Engineer: The target is a bacterial YhcH/YjgK/YiaL family protein: MIIDNLKNAKLYYNLNDRMARAFKFLDERDLAKLEVGKHEIEVDNIYASVEEYQTKPKEEGRWEGHRKYLDIQYMIKGQELMGCTDLAGMKVIEEYSQEKDILFLEGEGNFFTIKAGNFAIFMPQDIHMPCRAVDQAESVKKVVVKVKL
The starting design is a 76-residue minibinder: GRAEEIKREMLAFLEEKLKGYPPELAERLLEFARAKTAEEIAESFPDEAFEKFGASHDLKKDLYVEFRRLRRRLRQ

A model of the two together, with the target as the first chain:
């Protein structure tokens, strides 16, 4: 898991050429005006999902993992807790779906506050639980950029 | 039968998760789910709730996990 401010995105360009392209997408737009929904950045390899929702208590969250795509989750407005842990000690509750690129797990992990202007990067080994309320439910706008490995 | 019983559990779970949603939206989602078999609800409804009715990703994930758990009971 990497947590940083969007202004420092250039530090991560060398991780993957597609990540550099993903961060340029975020940096070149007025994200407050970006429409909710899916945005293709590079067909089959990079897309962004823009979401608006209310955060919910940690106890209502589910641990998830991916194998084909990494996540860049950027907070446009508001804040949320994002949990992260590794696969060790986790119990799989929904087996990996190749079609959906997702599995679900139970276990324990650490939670971090992600505020507007900041992003989290989740690599495939980073089991994560996003969308959790810091204190109380609040409205957020978030973009998740999926980058195929 | 067994399929009807499991579908009732799916609908009860959905109804519980829709507390806090606008009543009109909740009713449309429940009506849409009622028109499906238990197998169809587990396979397609979580995506449809998100894509067609504006359900959150969080709700989609809750429905995905729980409905597949209930579907496994149907197949036992």
């Amino acid at each position: 898991m990497i947590i940083d401010n969007l202004k420092n995105a250039k530090l991560y360009y060398n991780l993957n050429d597609r990540m550099a392209r993903a961060f340029k997408f975020l940096d070149e737009r007025d994200l407050a005006k970006l429409e909710v929904g899916k945005h293709e950045i590079e067909v089959d390899n990079i897309y962004a999902s823009v979401e608006e929702y209310q955060t919910k208590p940690k106890e209502e969250g589910r641990w998830e993992g991916h194998r084909k795509y990494l996540d860049i989750q950027y907070m446009i407005k508001g804040q949320e807790l994002m949990g992260c842990t590794d696969l060790a000690g986790m119990k799989v509750i929904e087996e990996y779906s190749q079609e959906k690129d997702i599995l679900f797990l139970e276990g324990e992990g650490n939670f971090f506050t992600i505020k507007a202007g900041n992003f989290a990067i989740f690599m495939p080994q980073d089991i994560h639980m996003p969308c959790r309320a810091v204190d109380q439910a609040e409205s957020v706008k978030k973009v998740v950029v999926k980058v195929k490995l | 039968g067994r399929a009807e019983e499991i579908k009732r559990e799916m609908l009860a779970f959905l109804e519980e998760k829709l507390k806090g949603y606008p009543p009109e939206l909740a009713e449309r989602l429940l009506e849409f789910a009622r028109a499906k078999t238990a197998e169809e609800i587990a396979e397609s409804f979580p995506d449809e709730a998100f894509e067609k009715f504006g359900a959150s990703h969080d709700l989609k994930k809750d429905l995905y996990v729980e409905f597949r758990r209930l579907r496994r009971r149907l197949r036992q």
Where does it sit?

Analyst: Mainly its fourth helix lies against the target's R62, E64, E94, K100, F104 and R132, a charged surface with an aromatic patch. All structures and binding outcomes here are predicted, not measured.

Engineer: Does binding rise after D62N/Y64E in the binder?

Analyst: No, predicted binding falls sharply, and no reliable bound structure emerges. The mutations remove D62's salt bridge to target R62 and the ring resting on target E94, K100 and F104. Either loss could matter.

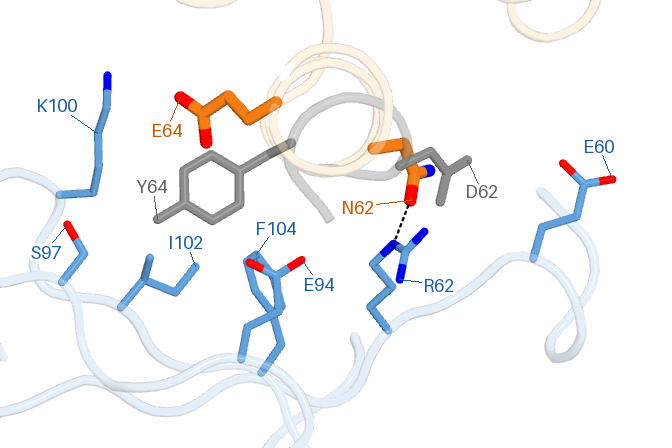
Binder D62N/Y64E near target R62, E94, K100 and F104, with old side chains gray, new ones orange and target residues blue. Each close-up shows one of several predicted models, with close polar atoms joined by dashes; the description keeps to bonds found in a majority of the models.

Engineer: What would you anticipate from K61E/D62H?

Analyst: A predicted decline. Position 61 trades its salt bridge with target E64 for an acid facing an acid. H62 still touches target R62 and hydrogen-bonds to the target's E60 backbone, but its salt bridge is gone too.

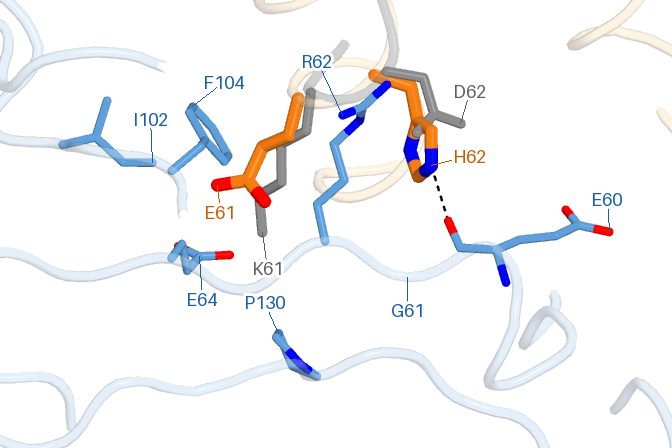
Binder K61E/D62H with target E60, R62, E64 and F104.

Engineer: Is D47E/K61D/R68E a stronger binder?

Analyst: No, it is predicted to bind about as well. Position 47 loses its salt bridge to target K100, while D61 and E68 put acids beside target E64 and E94. The contacts don't explain why this is tolerated.

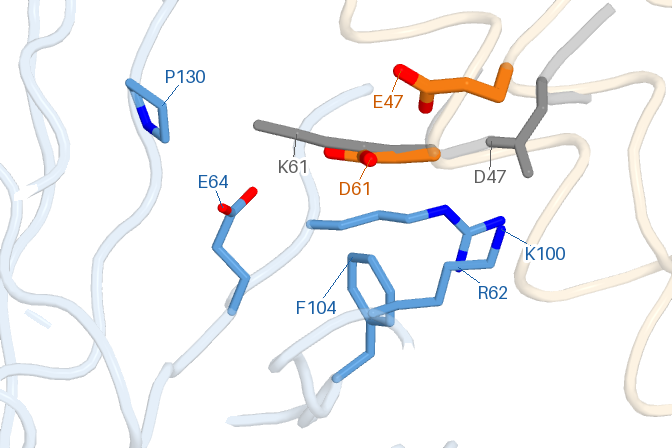
Binder D47E/K61D with target E64, K100 and F104.

Engineer: Does E43W/K61H raise binding?

Analyst: Yes, it rises in the prediction, making this the current lead. W43 replaces an acid near target E99 with a ring lying against it, and its backbone bonds to target K100. H61 hydrogen-bonds to target E64 and touches I102 and F104 there, plausibly suiting a spot both polar and greasy. The binder also repositions, so neither mutation gets sole credit.

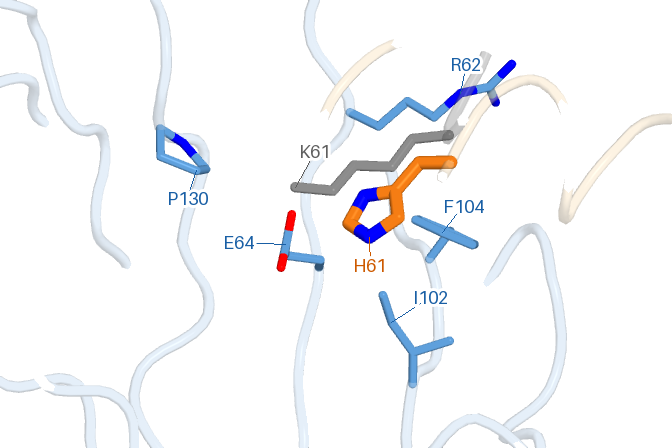
Binder K61H with target E64, I102 and F104.

Engineer: What do you expect from Y64E/R68N on that lead?

Analyst: A large predicted decline. Y64 covers target K100, I102 and F104, whereas glutamate only grazes K100 and F104. N68 gives up arginine's salt bridge to target E94 and its bond to the E95 backbone. Binder R72 picks up target E94, apparently without compensating.

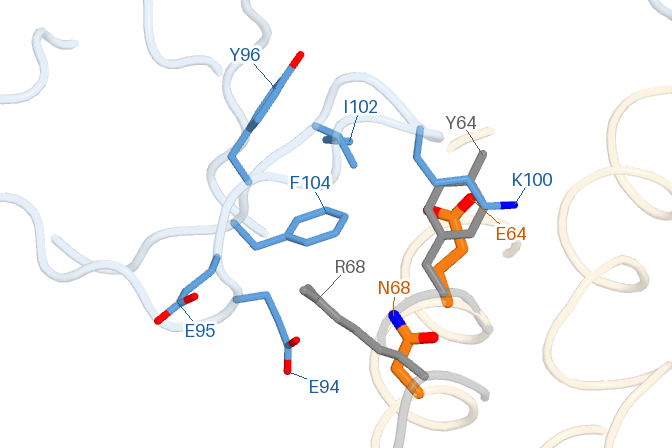
Binder Y64E/R68N with target E94, E95, K100, I102 and F104.

Engineer: Is Y21D/F50V stronger?

Analyst: Yes, it is modelled as stronger and becomes the current lead. Loop residue Y21 has no lasting partner, but D21 hydrogen-bonds to the backbone of target Q54. In the third helix, the smaller V50 keeps target E51 and releases S49. Binder K17 and G54 gain backbone bonds to target K56 and E52, suggesting a closer fit along that stretch.

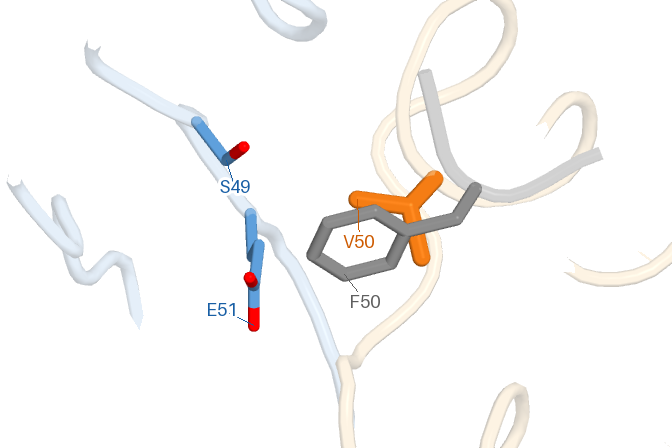
Binder F50V with target S49 and E51.

Engineer: Does binding go up with D21K/H61Q?

Analyst: No, the prediction drops steeply. K21 loses the bond to target Q54 and brings positive charge near target K56. Q61 still bonds to target E64 but no longer reaches I102. The backbone bonds from binder K17 and G54 also disappear.

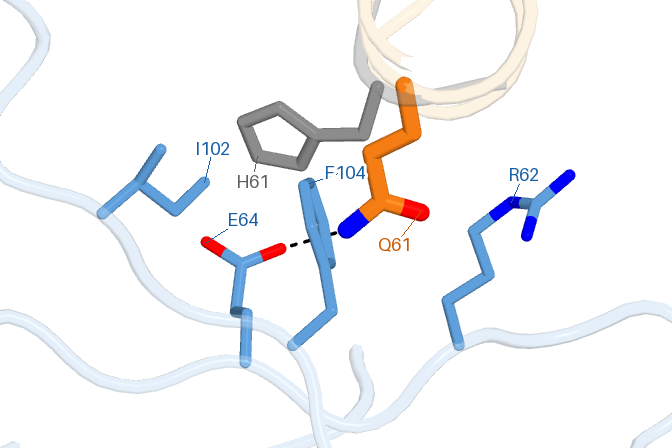
Binder H61Q with target E64, I102 and F104.

Engineer: What would D21A/S56F do?

Analyst: Weaken predicted binding. Alanine loses the bond to target Q54. In the loop before the fourth helix, F56 extends serine's contact with target Y53 to K56 and C131, yet nearby backbone bonds vanish. The bulk may hold the chains apart.

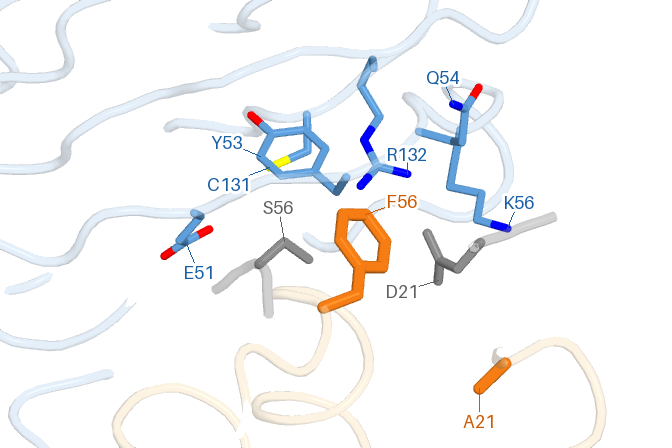
Binder D21A/S56F with target Y53, Q54, K56 and C131.

Engineer: Is E24S/E27R/V65F a stronger candidate?

Analyst: No, it is computed to bind about as well. Positions 24 and 27, in the second helix, stay clear of the target. F65 keeps valine's contacts with target R62, E94 and F104 and adds I93, with no net benefit here.

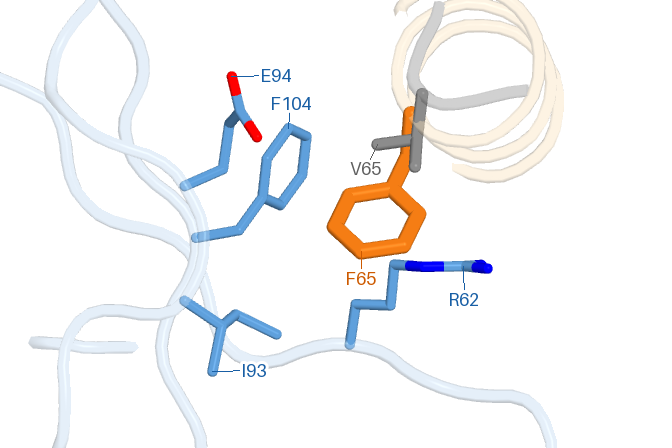
Binder V65F with target R62, I93, E94 and F104.

Engineer: Does K17E/S56T increase binding?

Analyst: No, predicted binding falls heavily, leaving no dependable placement. In the lead, K17 at the end of the first helix bonds through its backbone to target K56, and S56 touches target Y53. Threonine's branch might crowd that spot, but the charge reversal could also be responsible.

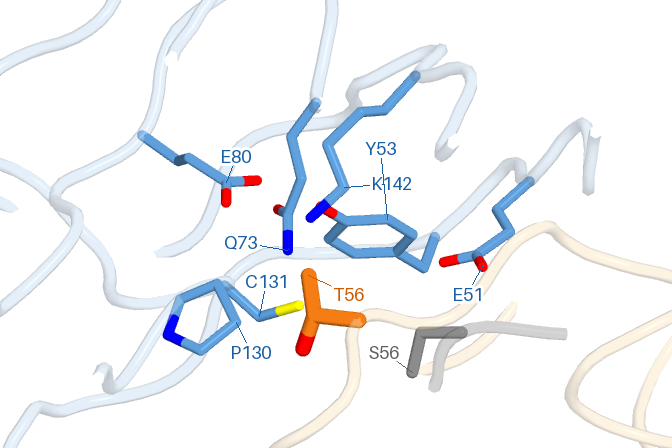
Binder S56T, laid onto the earlier design's pose, near target E51, Y53 and C131.

Engineer: What outcome do you anticipate for D21T/E51D?

Analyst: Essentially no predicted change. Binder D51 keeps glutamate's contact and backbone-to-backbone bond with target K38. T21 loses the bond to target Q54, so that bond looks dispensable.

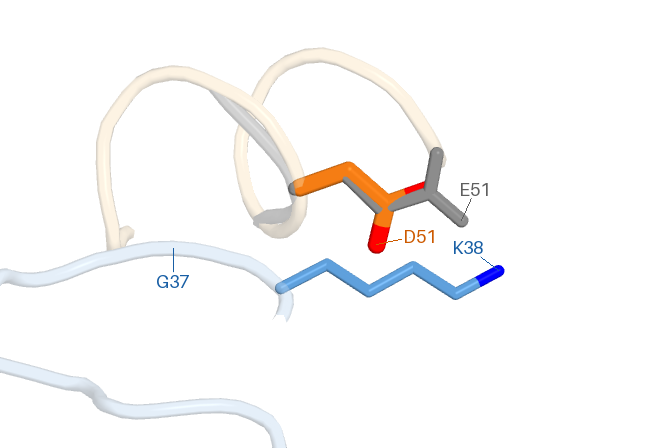
Binder E51D with target G37 and K38.

Engineer: Does W43Y/E51K bind more strongly?

Analyst: No, it is predicted to be weaker. Y43 only brushes target E99 and K100. Binder K51 retains the backbone bond but sets its positive charge beside target K38, which probably prefers an acidic neighbor.

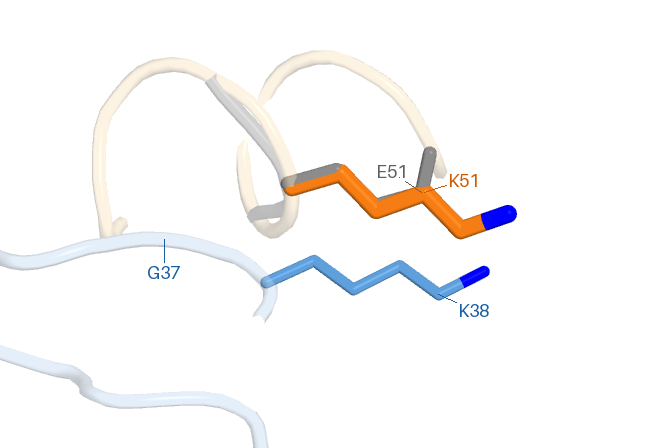
Binder E51K with target G37 and K38.

Engineer: Does binding rise with W43S/H57N?

Analyst: No, it falls a long way in the model, and the binder settles differently. Neither new residue holds onto the target. W43's contacts go, as does H57's grip on target E51 through both backbone and side chain.

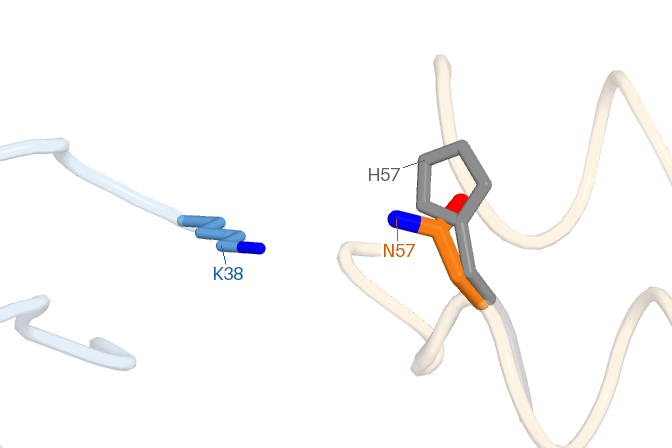
Binder H57N with target K38, the old binder laid onto the new pose.

Engineer: What should I expect from S56N/Y64L?

Analyst: A predicted decline. N56 adds target C131 to its contact with Y53. L64, however, loses tyrosine's hydrogen bond to target S97 and its contact with F104, and scarcely reaches K100. Hydrophobicity alone may not replace that ring.

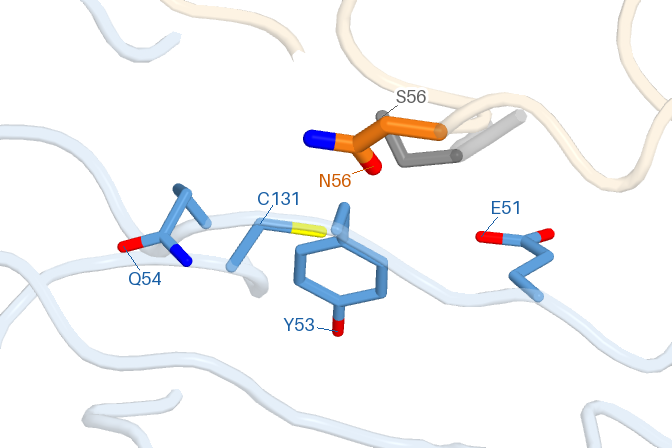
Binder S56N with target Y53 and C131.

Engineer: Is W43E/K60Q/V65F stronger?

Analyst: Yes, it is predicted to be stronger and becomes the current lead. E43 gives up tryptophan's contacts, and position 60 has no persistent partner before or after. F65 lies against target R62, E94 and F104, as valine does, and binder K19 takes over the backbone bond to target K56. These contacts don't explain the gain, especially as V65F also appears in a neutral candidate. Tryptophan evidently isn't required, which points toward H57N in the W43S/H57N decline.

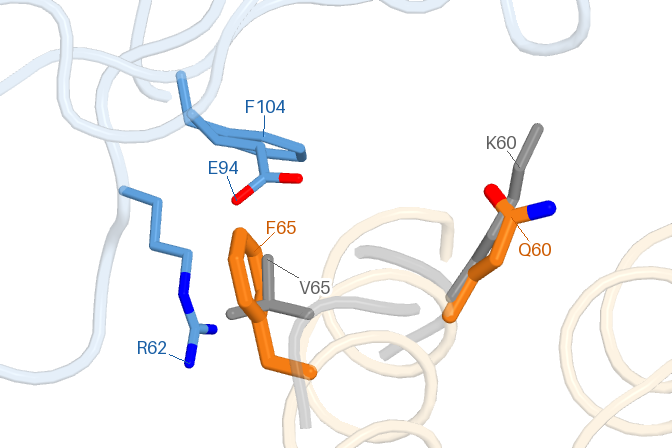
Binder K60Q/V65F with target R62, E94 and F104.

Engineer: Does G54H/D58W/R68N lift binding?

Analyst: No, predicted binding falls substantially and the binder moves. H54 touches target V36 but loses glycine's backbone bond to target E52. W58 reaches target Y53 and K56 at the cost of the salt bridge to R132. N68 reduces the salt bridge with target E94 to a hydrogen bond. The links to target K38 and Q54 also break.

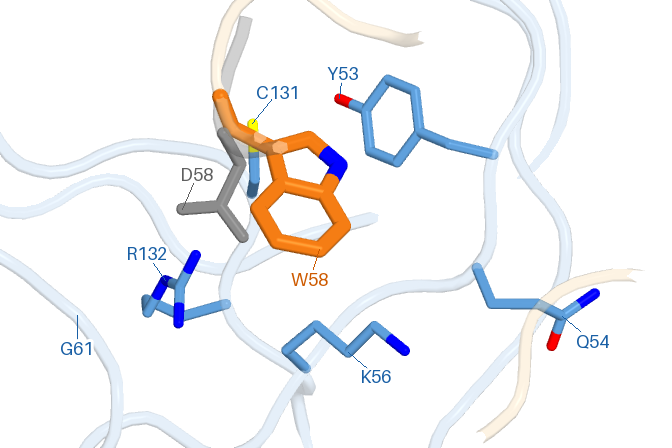
Binder D58W with target Y53, K56, C131 and R132.

Engineer: What do you anticipate for D21E/F53L/F65Y?

Analyst: A decline in predicted binding. E21 keeps the bond to target Q54, L53 grazes target V36 as phenylalanine does, and Y65 adds target I93. Binder K19 loses its bond to target K56, but the contacts offer no clear cause.

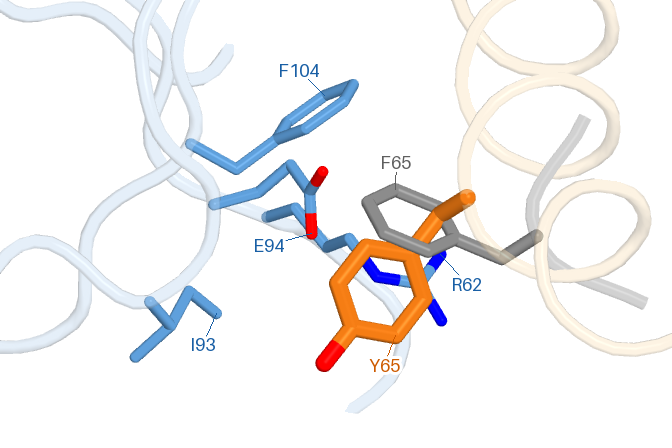
Binder F65Y with target R62, I93, E94 and F104.

Engineer: Which design comes out best overall?

Analyst: The W43E/K60Q/V65F candidate, with a confidently modelled interface and far better predicted binding than the start. It carries Y21D/F50V/K60Q/K61H/V65F, with position 43 back to glutamate.

Its sequence is: GRAEEIKREMLAFLEEKLKGDPPELAERLLEFARAKTAEEIAESFPDEAVEKFGASHDLQHDLYFEFRRLRRRLRQ

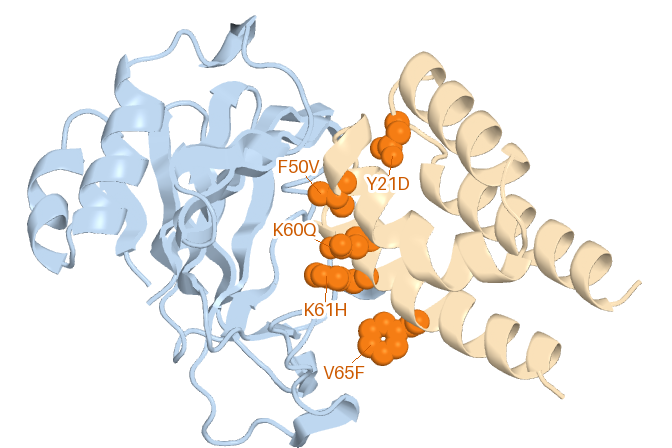
The final complex, target pale blue and binder pale orange, with side chains that differ from the start as orange spheres.

Engineer: So what does this target want from a binder?

Analyst: Mutations come in groups, so individual assignments are inferences. The predictions favor rings along the binder's fourth helix: H57 against target E51, H61 between target E64, I102 and F104, and Y64 over target K100. Position 65 covers target R62, E94 and F104 with phenylalanine, though valine also serves.

Around these, they favor complementary charges: binder D58 with target R132, D62 with target R62, and an acid at 51 beside target K38. Binder D47 and R68 pair with target K100 and E94, but seem more negotiable. Small loop residues, G54 and S56, appear to let the backbone approach target E52 and Y53, while aspartate or threonine suits position 21.

They disfavor lysine at binder positions 21 and 51, larger residues at 54 and 56, and giving up H57, Y64 or the acids at 58 and 62. Extra contact from a bulkier side chain does not reliably improve predicted binding, particularly when backbone bonds or salt bridges are lost along with it.